The target is the DUF6984 domain-containing protein from Acinetobacter vivianii.

Target sequence: MKRLLKSGEKDFIFSMLDKINRKDYLSKIFDLVYVNEANDGGMGGLTFFIENNSDFDRSFGEVLVSVEFYDFDKIKVIATLNLDNKNQLYELDIFKVDFSPLSHPLDNSYRIERILD

Starting nanobody binder, numbered sequentially like the target: DVQLVESGGGLVNPGGSLRLSCAASGRTDGIYAMGWFRQAPGKEREFVVAITLGGRPDDAVSLEGRFTISRDNAKNTVYLQINSLRPEDTAVYYCASGMKTYDDEDGILSKTPYWGQGTLVTVSS

Predicted starting complex, target first:
Amino acid sequence: MKRLLKSGEKDFIFSMLDKINRKDYLSKIFDLVYVNEANDGGMGGLTFFIENNSDFDRSFGEVLVSVEFYDFDKIKVIATLNLDNKNQLYELDIFKVDFSPLSHPLDNSYRIERILD
Amino acid sequence: DVQLVESGGGLVNPGGSLRLSCAASGRTDGIYAMGWFRQAPGKEREFVVAITLGGRPDDAVSLEGRFTISRDNAKNTVYLQINSLRPEDTAVYYCASGMKTYDDEDGILSKTPYWGQGTLVTVSS
């Protein structure tokens, strides 16, 4: 079900974009962005909606930024922010390497350890 | 669905090396990561090493340096190289894969893990 992006999620995405000096994408996020939670076993992935009703099929375009951090259980997590085929924010892909759920809601309590190239 | 078949387990002496393989078959076009886990007797399954298979081929993540993962670029096959084997490495080693799909109508991302049946590695004490 579609919901608004939570403030913690927004803050974390801000931190990702800040690492690559691409805060310009924040204006697109802050314009009342709706998301669906990914069916990923509770890892915290999101799909972004550009608009409520689209006449165009969206597909993966490219990786914008990928970062590494550690969950509170010390398991490595990779967060990847992807753009669609029209260069708009498409998804936040969360991969916790042991496939277990993220132990805390995504926010700035997680510290980005490094950018993955 | 994806089927994972591990091979290469066996009995080895301490200090030795072993190479495990995991072949993925079936619906493999959505696999975004593959990895290895292990479960020693009386212990919980633990993460060993994983690699992403998407747009970042060098993003291997491992428990420690004795475990390395590599991929056959032509196949959905990954290998676990275990060096400097110790008796505490005795475990059933499981291959796992993450499958990524998108719903046709609303585009919701789904991620589903698949597991192999395991291959036993025994390090003599």

All structures and binding effects described here are computed, not measured.

Q: The binder's CDR3 loop has Lys100 salt-bridged to target Glu91 and Asp93, and Lys111 salt-bridged to that same aspartate. What happens on changing lysine 100 to histidine and lysine 111 to leucine?

A: Predicted affinity decreases sharply, and the model cannot place the mutant reliably. Removing positive charge opposite an acidic patch is the likely cause.

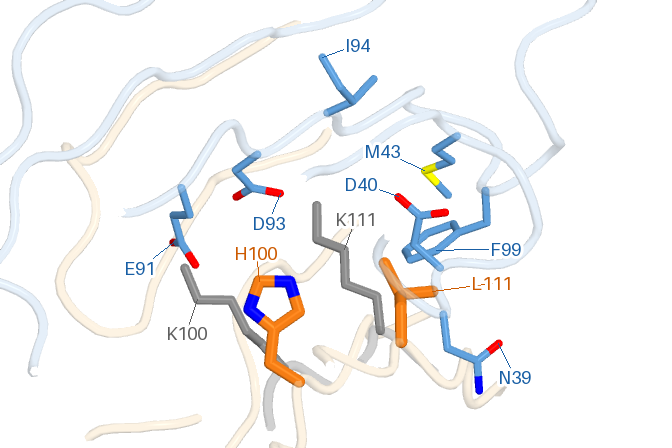
Histidine 100 and leucine 111 near target Glu91 and Asp93, with old side chains gray, new ones orange and target residues blue. Each close-up shows one of several predicted models, with close polar atoms joined by dashes; some don't hold up in repeat predictions, and the text doesn't count them.

Q: Binder Tyr102 hydrogen-bonds to target Glu91, while Asp106 grazes target Asn36 and Phe49. What follows from changing tyrosine 102 to histidine and aspartate 106 to threonine?

A: Predicted binding is much stronger, and this mutant becomes the parent sequence. His102 keeps the hydrogen bond, and Thr106 only brushes Phe49. Binder Leu109 gains contact with target Asp93, and binder Asp59 pairs with target Arg114, though it also nears the like-charged target Glu68. Shedding a negative charge may suit this acidic surface, but neither substitution is tested alone.

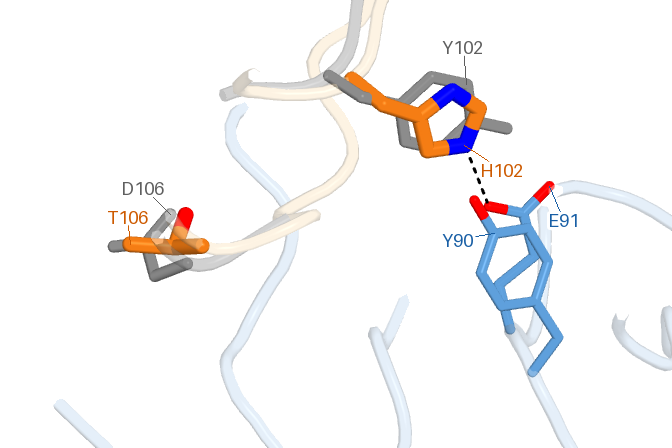
The substitutions to histidine 102 and threonine 106, with target Tyr90 and Glu91.

Q: Binder Tyr32 rests on target Phe95, Lys100 pairs with the target's acidic patch, and Gly107 skims target Thr47. How does a mutant fare with tyrosine 32 to leucine, lysine 100 to glycine and glycine 107 to leucine?

A: By the model, it is far less likely to bind, and no dependable pose emerges. Losing the Lys100 charge is again a plausible cause, though the other substitutions may contribute.

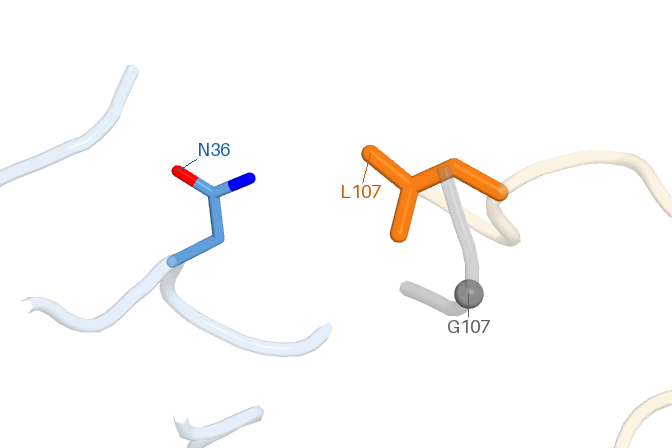
Leucine 107 near target Asn36, with the mutant laid onto the parent's pose.

Q: Binder Tyr32 lies against target Phe95, and Arg56 in CDR2 now just grazes target Val63. What comes of changing tyrosine 32 to tryptophan and arginine 56 to tryptophan?

A: Predicted affinity decreases greatly. Trp32 still meets Phe95 and Trp56 reaches target Ile78, so the contacts do not explain the drop.

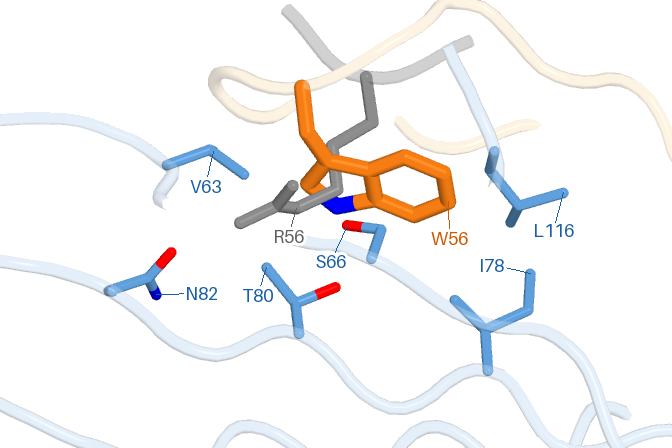
Tryptophan 56 with target residues including Val63 and Ile78.

Q: Binder Ala33 sits against target Phe95, and Pro57 against target Leu116 and Asp117. What is the effect of alanine 33 to tryptophan with proline 57 to methionine?

A: Predicted binding is weaker. Trp33 touches target Ile78 as well as Phe95, but Met57 makes no lasting contact. Binder Thr52 and Phe37 lose hold of target Phe95 and Phe99, respectively, suggesting that the large ring displaces its neighbors.

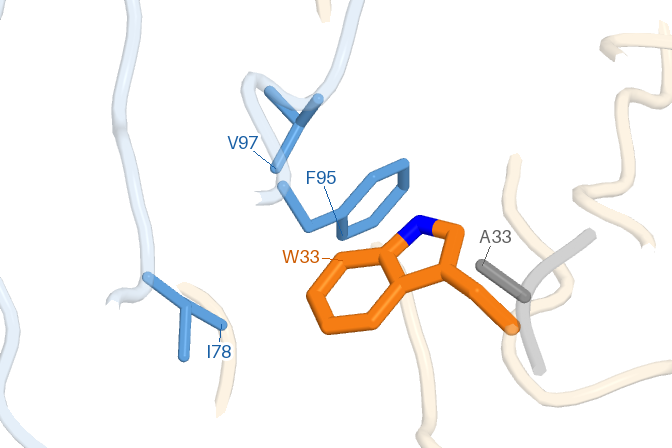
Tryptophan 33 beside target Ile78, Phe95 and Val97.

Q: Binder His102 hydrogen-bonds to target Glu91, and Gly107 lightly contacts target Thr47. What does the model make of histidine 102 to arginine with glycine 107 to tyrosine?

A: The mutant is much less likely to bind, by the model, and its pose is uncertain. Arginine could in principle pair with glutamate, but these larger side chains may fit poorly together. There are no reliable contacts to check this against.

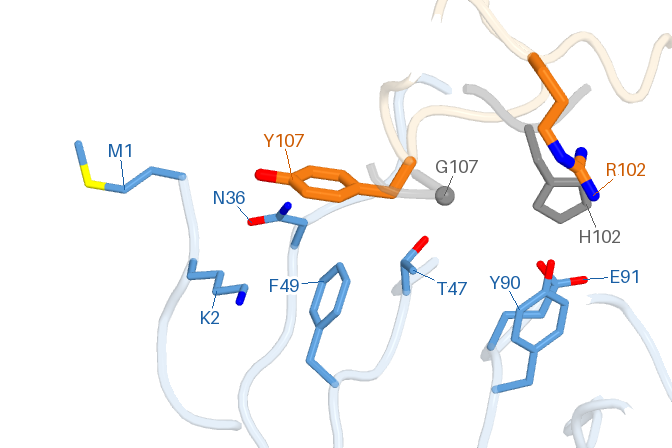
Arginine 102 and tyrosine 107 near target Thr47, Phe49 and Glu91, with the mutant laid onto the parent's pose.

Q: Binder Gly98 and Ser110 make only glancing contact with target Phe99 and Asn39, respectively. What results from glycine 98 to leucine and serine 110 to valine?

A: Predicted affinity increases, and both substitutions enter the parent sequence. Leu98 nestles against target Phe95 and Phe99, and Val110 settles on Asn39, although binder Pro113 loses contact with Phe99. Leucine probably fills a hydrophobic space that glycine leaves empty.

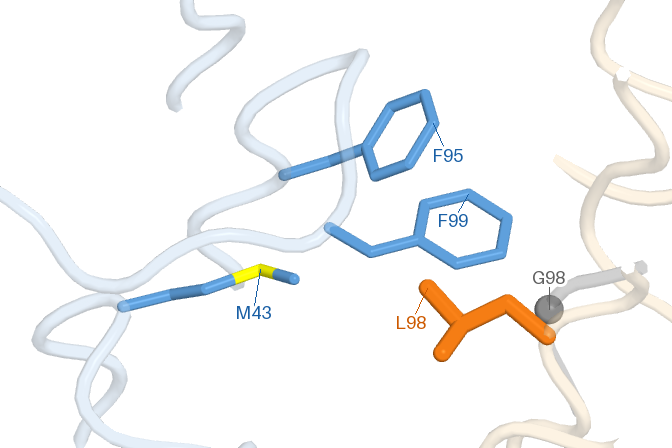
Leucine 98 with target Met43, Phe95 and Phe99.

Q: Binder Ala33 touches target Phe95, while Pro57 now has no persistent partner. How does binding respond to alanine 33 to methionine and proline 57 to valine?

A: The model predicts weaker binding. Met33 reaches target Phe95 and Phe99, and Val57 stays free. Binder Asp58 gains a salt bridge to target Lys76, but binder Tyr32 and Thr52 both leave Phe95. A larger residue 33 again seems to disturb the surrounding packing.

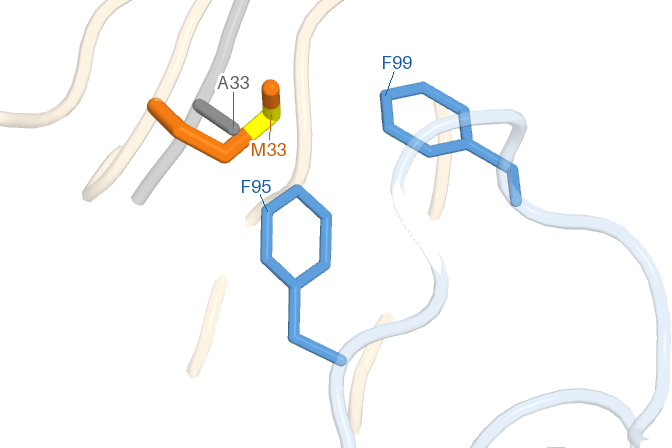
Methionine 33 with target Phe95 and Phe99.

Q: Binder Ala33 contacts target Phe95, Leu98 contacts both Phe95 and Phe99, and Gly107 brushes target Thr47. What happens with alanine 33 to threonine, leucine 98 to valine and glycine 107 to proline?

A: There is a large decrease in predicted affinity. Thr33 still touches Phe95, but Val98 reaches only Phe99, and Pro107 makes only faint contacts. Binder Thr52, Val61 and His102 also lose packing against the target. Valine may be too short to span the rings, and proline may distort the loop.

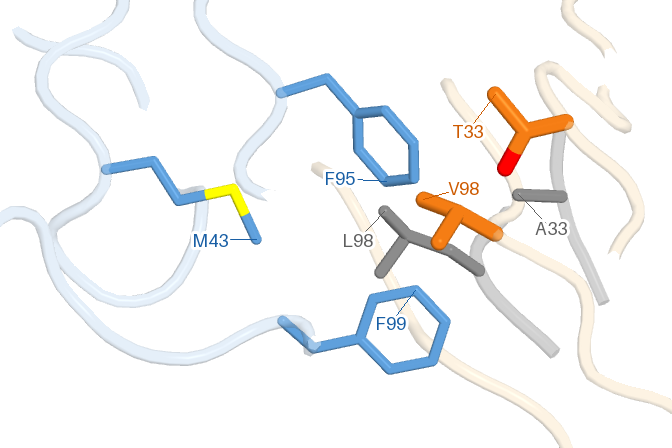
Threonine 33 and valine 98 near target Met43, Phe95 and Phe99.

Q: Binder Ile108 leans on target Asn36. Lys111 pairs with target Asp93, touches Asp40 and hydrogen-bonds to the backbones of Asn39 and Ile94. What follows from isoleucine 108 to methionine and lysine 111 to asparagine?

A: Predicted binding weakens. Met108 shifts to target Ala38 and Asn39. Asn111 keeps the Asn39 and Asp40 contacts but loses Asp93 and Ile94, probably because it is short and neutral. Binder Lys100 also loses its salt bridge to target Glu91.

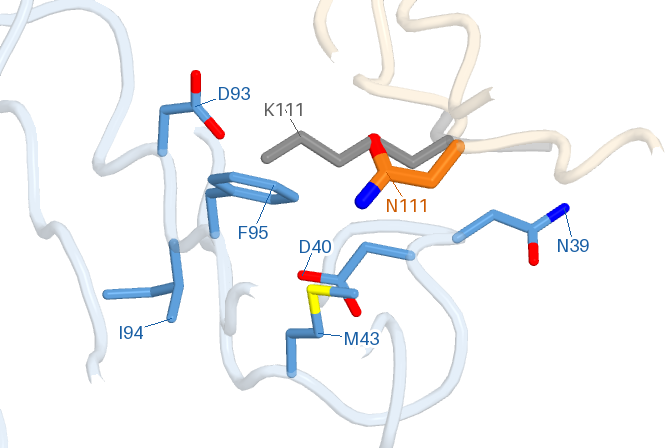
Asparagine 111 with target residues including Asn39, Asp93 and Ile94.

Q: Binder Pro57 has no regular contact, Ile108 rests on target Asn36, and Val110 on target Asn39. What is the outcome of proline 57 to threonine, isoleucine 108 to threonine and valine 110 to serine?

A: Predicted affinity is essentially unchanged, and the parent sequence stays. Thr57 remains free, Thr108 keeps its packing and adds a hydrogen bond to Asn36, and Ser110 only grazes Asn39. These positions appear tolerant, although a gain and a loss could be cancelling.

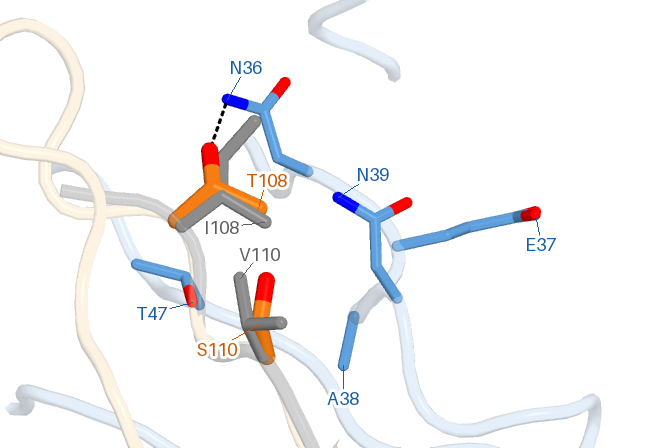
Threonine 108 and serine 110 with target residues including Asn36 and Asn39.

Q: Binder Ile108 contacts target Asn36, and Lys111 links target Asp93 with the backbone of Ile94. How does a mutant with isoleucine 108 to serine and lysine 111 to arginine compare?

A: By the model, it is less likely to bind. Ser108 hydrogen-bonds to Asn36 without packing against it, and Arg111 retains lysine's contacts. However, binder His102 leaves target Tyr90 and binder Leu109 leaves target Glu91, so the larger charged group may be nudging the loop.

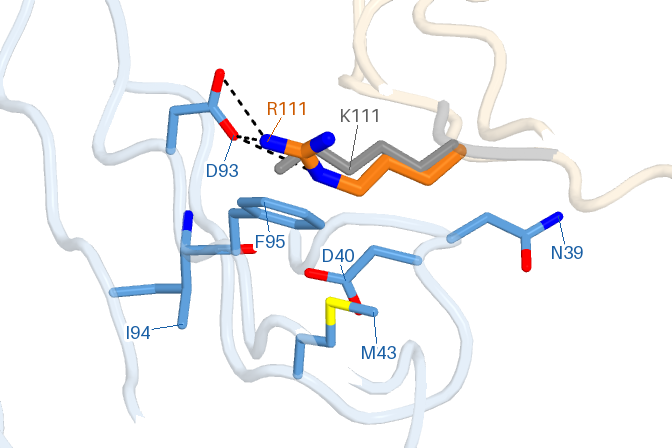
Arginine 111 with target residues including Asp40, Asp93 and Ile94.

Q: Binder Pro57 lacks a consistent partner, and Lys111 is salt-bridged to target Asp93. What if proline 57 to aspartate accompanies lysine 111 to arginine?

A: Predicted affinity decreases. Asp57 finds no partner, while Arg111 keeps lysine's contacts and adds target Phe95. Binder Leu109 again loses target Glu91. The repeated pattern suggests that shape matters alongside charge at position 111.

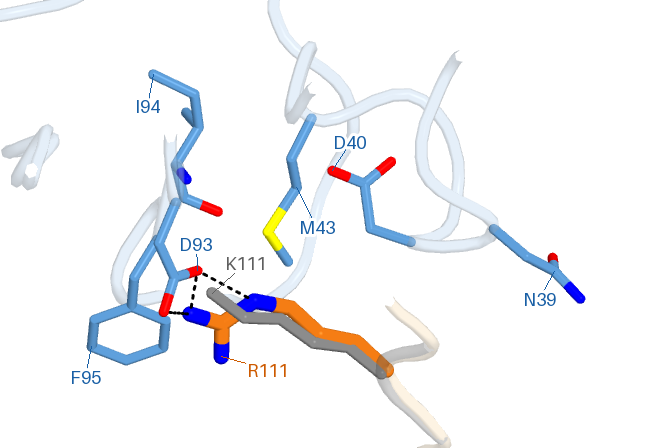
Arginine 111 with target residues including Asp93 and Phe95.

Q: Binder Tyr32 lies on target Phe95, Pro57 is unengaged, and Ser97 skims target Phe99. What comes of tyrosine 32 to tryptophan, proline 57 to glycine and serine 97 to asparagine?

A: Binding is predicted to be weaker. The new residues make much the same contacts as the old, though binder Leu109 slips off target Glu91. The cause is unclear, but both mutants carrying Trp32 fall behind their parents.

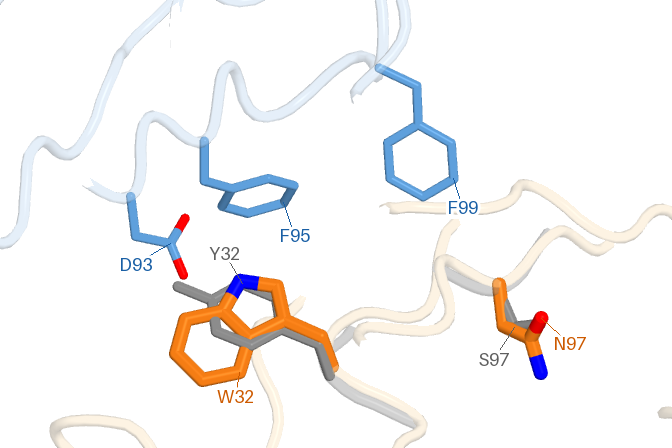
Tryptophan 32 and asparagine 97 near target Asp93, Phe95 and Phe99.

Q: Binder Gly30 makes no lasting contact, Leu98 spans target Phe95 and Phe99, and His102 touches target Tyr90 while hydrogen-bonding to Glu91. What is the effect of glycine 30 to aspartate, leucine 98 to glycine and histidine 102 to arginine?

A: The model rates this mutant less likely to bind. Arg102 forms a salt bridge with Glu91 and a hydrogen bond with Tyr90, and Asp30 stays free. Gly98 loses Phe95 and only brushes Phe99, so the lost hydrophobic packing may outweigh the new polar contacts.

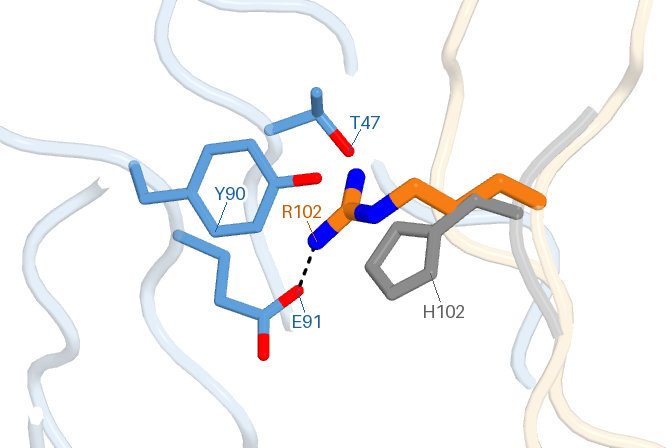
Arginine 102 with target Thr47, Tyr90 and Glu91.

Q: Binder Pro57 has no stable partner, Gly107 grazes target Thr47, and Val110 rests on target Asn39. What happens with proline 57 to phenylalanine, glycine 107 to histidine and valine 110 to glutamine?

A: Predicted binding is about the same, so the parent sequence is retained. Phe57 reaches target Ile78 and Leu116, His107 touches target Arg58 and hydrogen-bonds to its backbone, and Gln110 stays on Asn39. Position 107 can evidently hold a sizeable side chain, but the added contacts bring no net predicted gain.

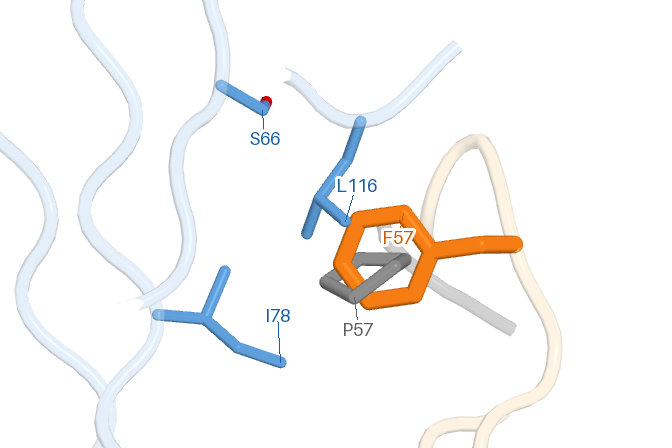
Phenylalanine 57 with target Ser66, Ile78 and Leu116.

Q: Binder Arg56 only brushes target Val63, and neither Pro57 nor Asp58 holds a regular contact. What results from arginine 56 to histidine, proline 57 to threonine and aspartate 58 to tyrosine?

A: Predicted affinity increases, making this mutant the parent sequence. His56 hydrogen-bonds to target Asp117, and Thr57 stays free. Tyr58 lies against target Lys76, Ile78 and Val97, while binder Val61 gives up Lys76 and Val97. The ring probably covers this largely nonpolar patch well, although its contribution cannot be separated from the others.

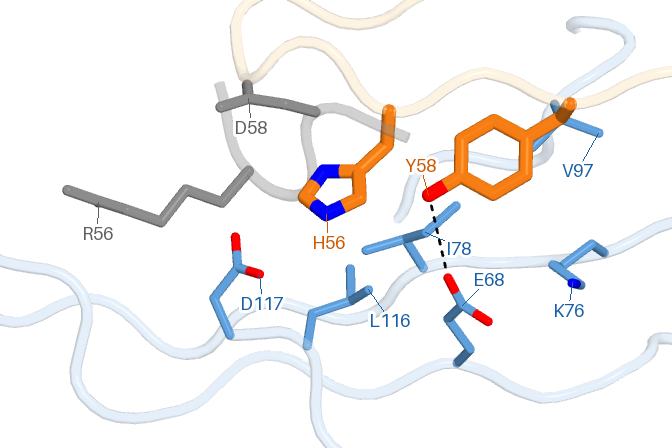
Histidine 56 and tyrosine 58 near target Lys76, Ile78, Val97 and Asp117, with the old binder laid onto the new pose.

That mutant is the best design overall, with a confidently modelled interface and much stronger predicted binding than the start. It carries His56, Thr57, Tyr58, Leu98, His102, Thr106 and Val110.

Final sequence: DVQLVESGGGLVNPGGSLRLSCAASGRTDGIYAMGWFRQAPGKEREFVVAITLGGHTYDAVSLEGRFTISRDNAKNTVYLQINSLRPEDTAVYYCASLMKTHDDETGILVKTPYWGQGTLVTVSS

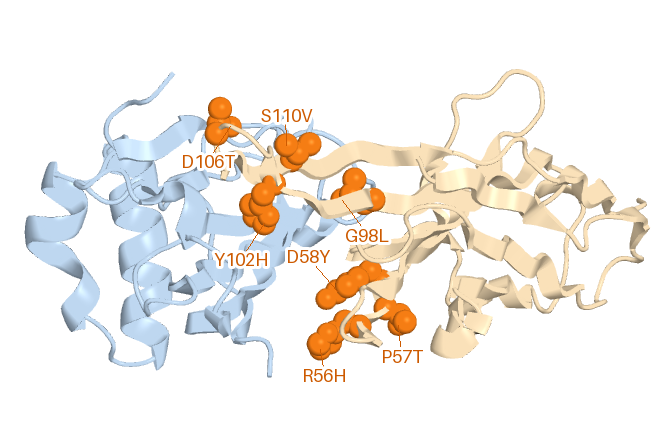
The final complex, with the target pale blue, the binder pale orange and side chains that differ from the start as orange spheres.

Against this target, the predictions favor lysines at binder positions 100 and 111, facing target Glu91 and Asp93, with histidine at 102 hydrogen-bonding to Glu91. Binder Leu109 and Lys111 also anchor CDR3 through backbone hydrogen bonds to target Asn39.

Around target Phe95 and Phe99, they favor closely fitted hydrophobic contacts: leucine at binder position 98, tyrosine at 32 and a small alanine at 33, supported by Phe37, Thr52 and Ala96. In CDR2, they favor tyrosine at 58 over target Lys76, Ile78 and Val97, together with histidine at 56 toward target Asp117. Binder positions 57 and 110 appear more forgiving.

The predictions argue against replacing either lysine, even with arginine at 111, and against enlarging residue 33, shortening residue 98 or placing tryptophan at 32. Leucine, tyrosine and proline at 107 also warrant caution. Because every mutant combines substitutions, these preferences are inferences from recurring patterns and modelled contacts.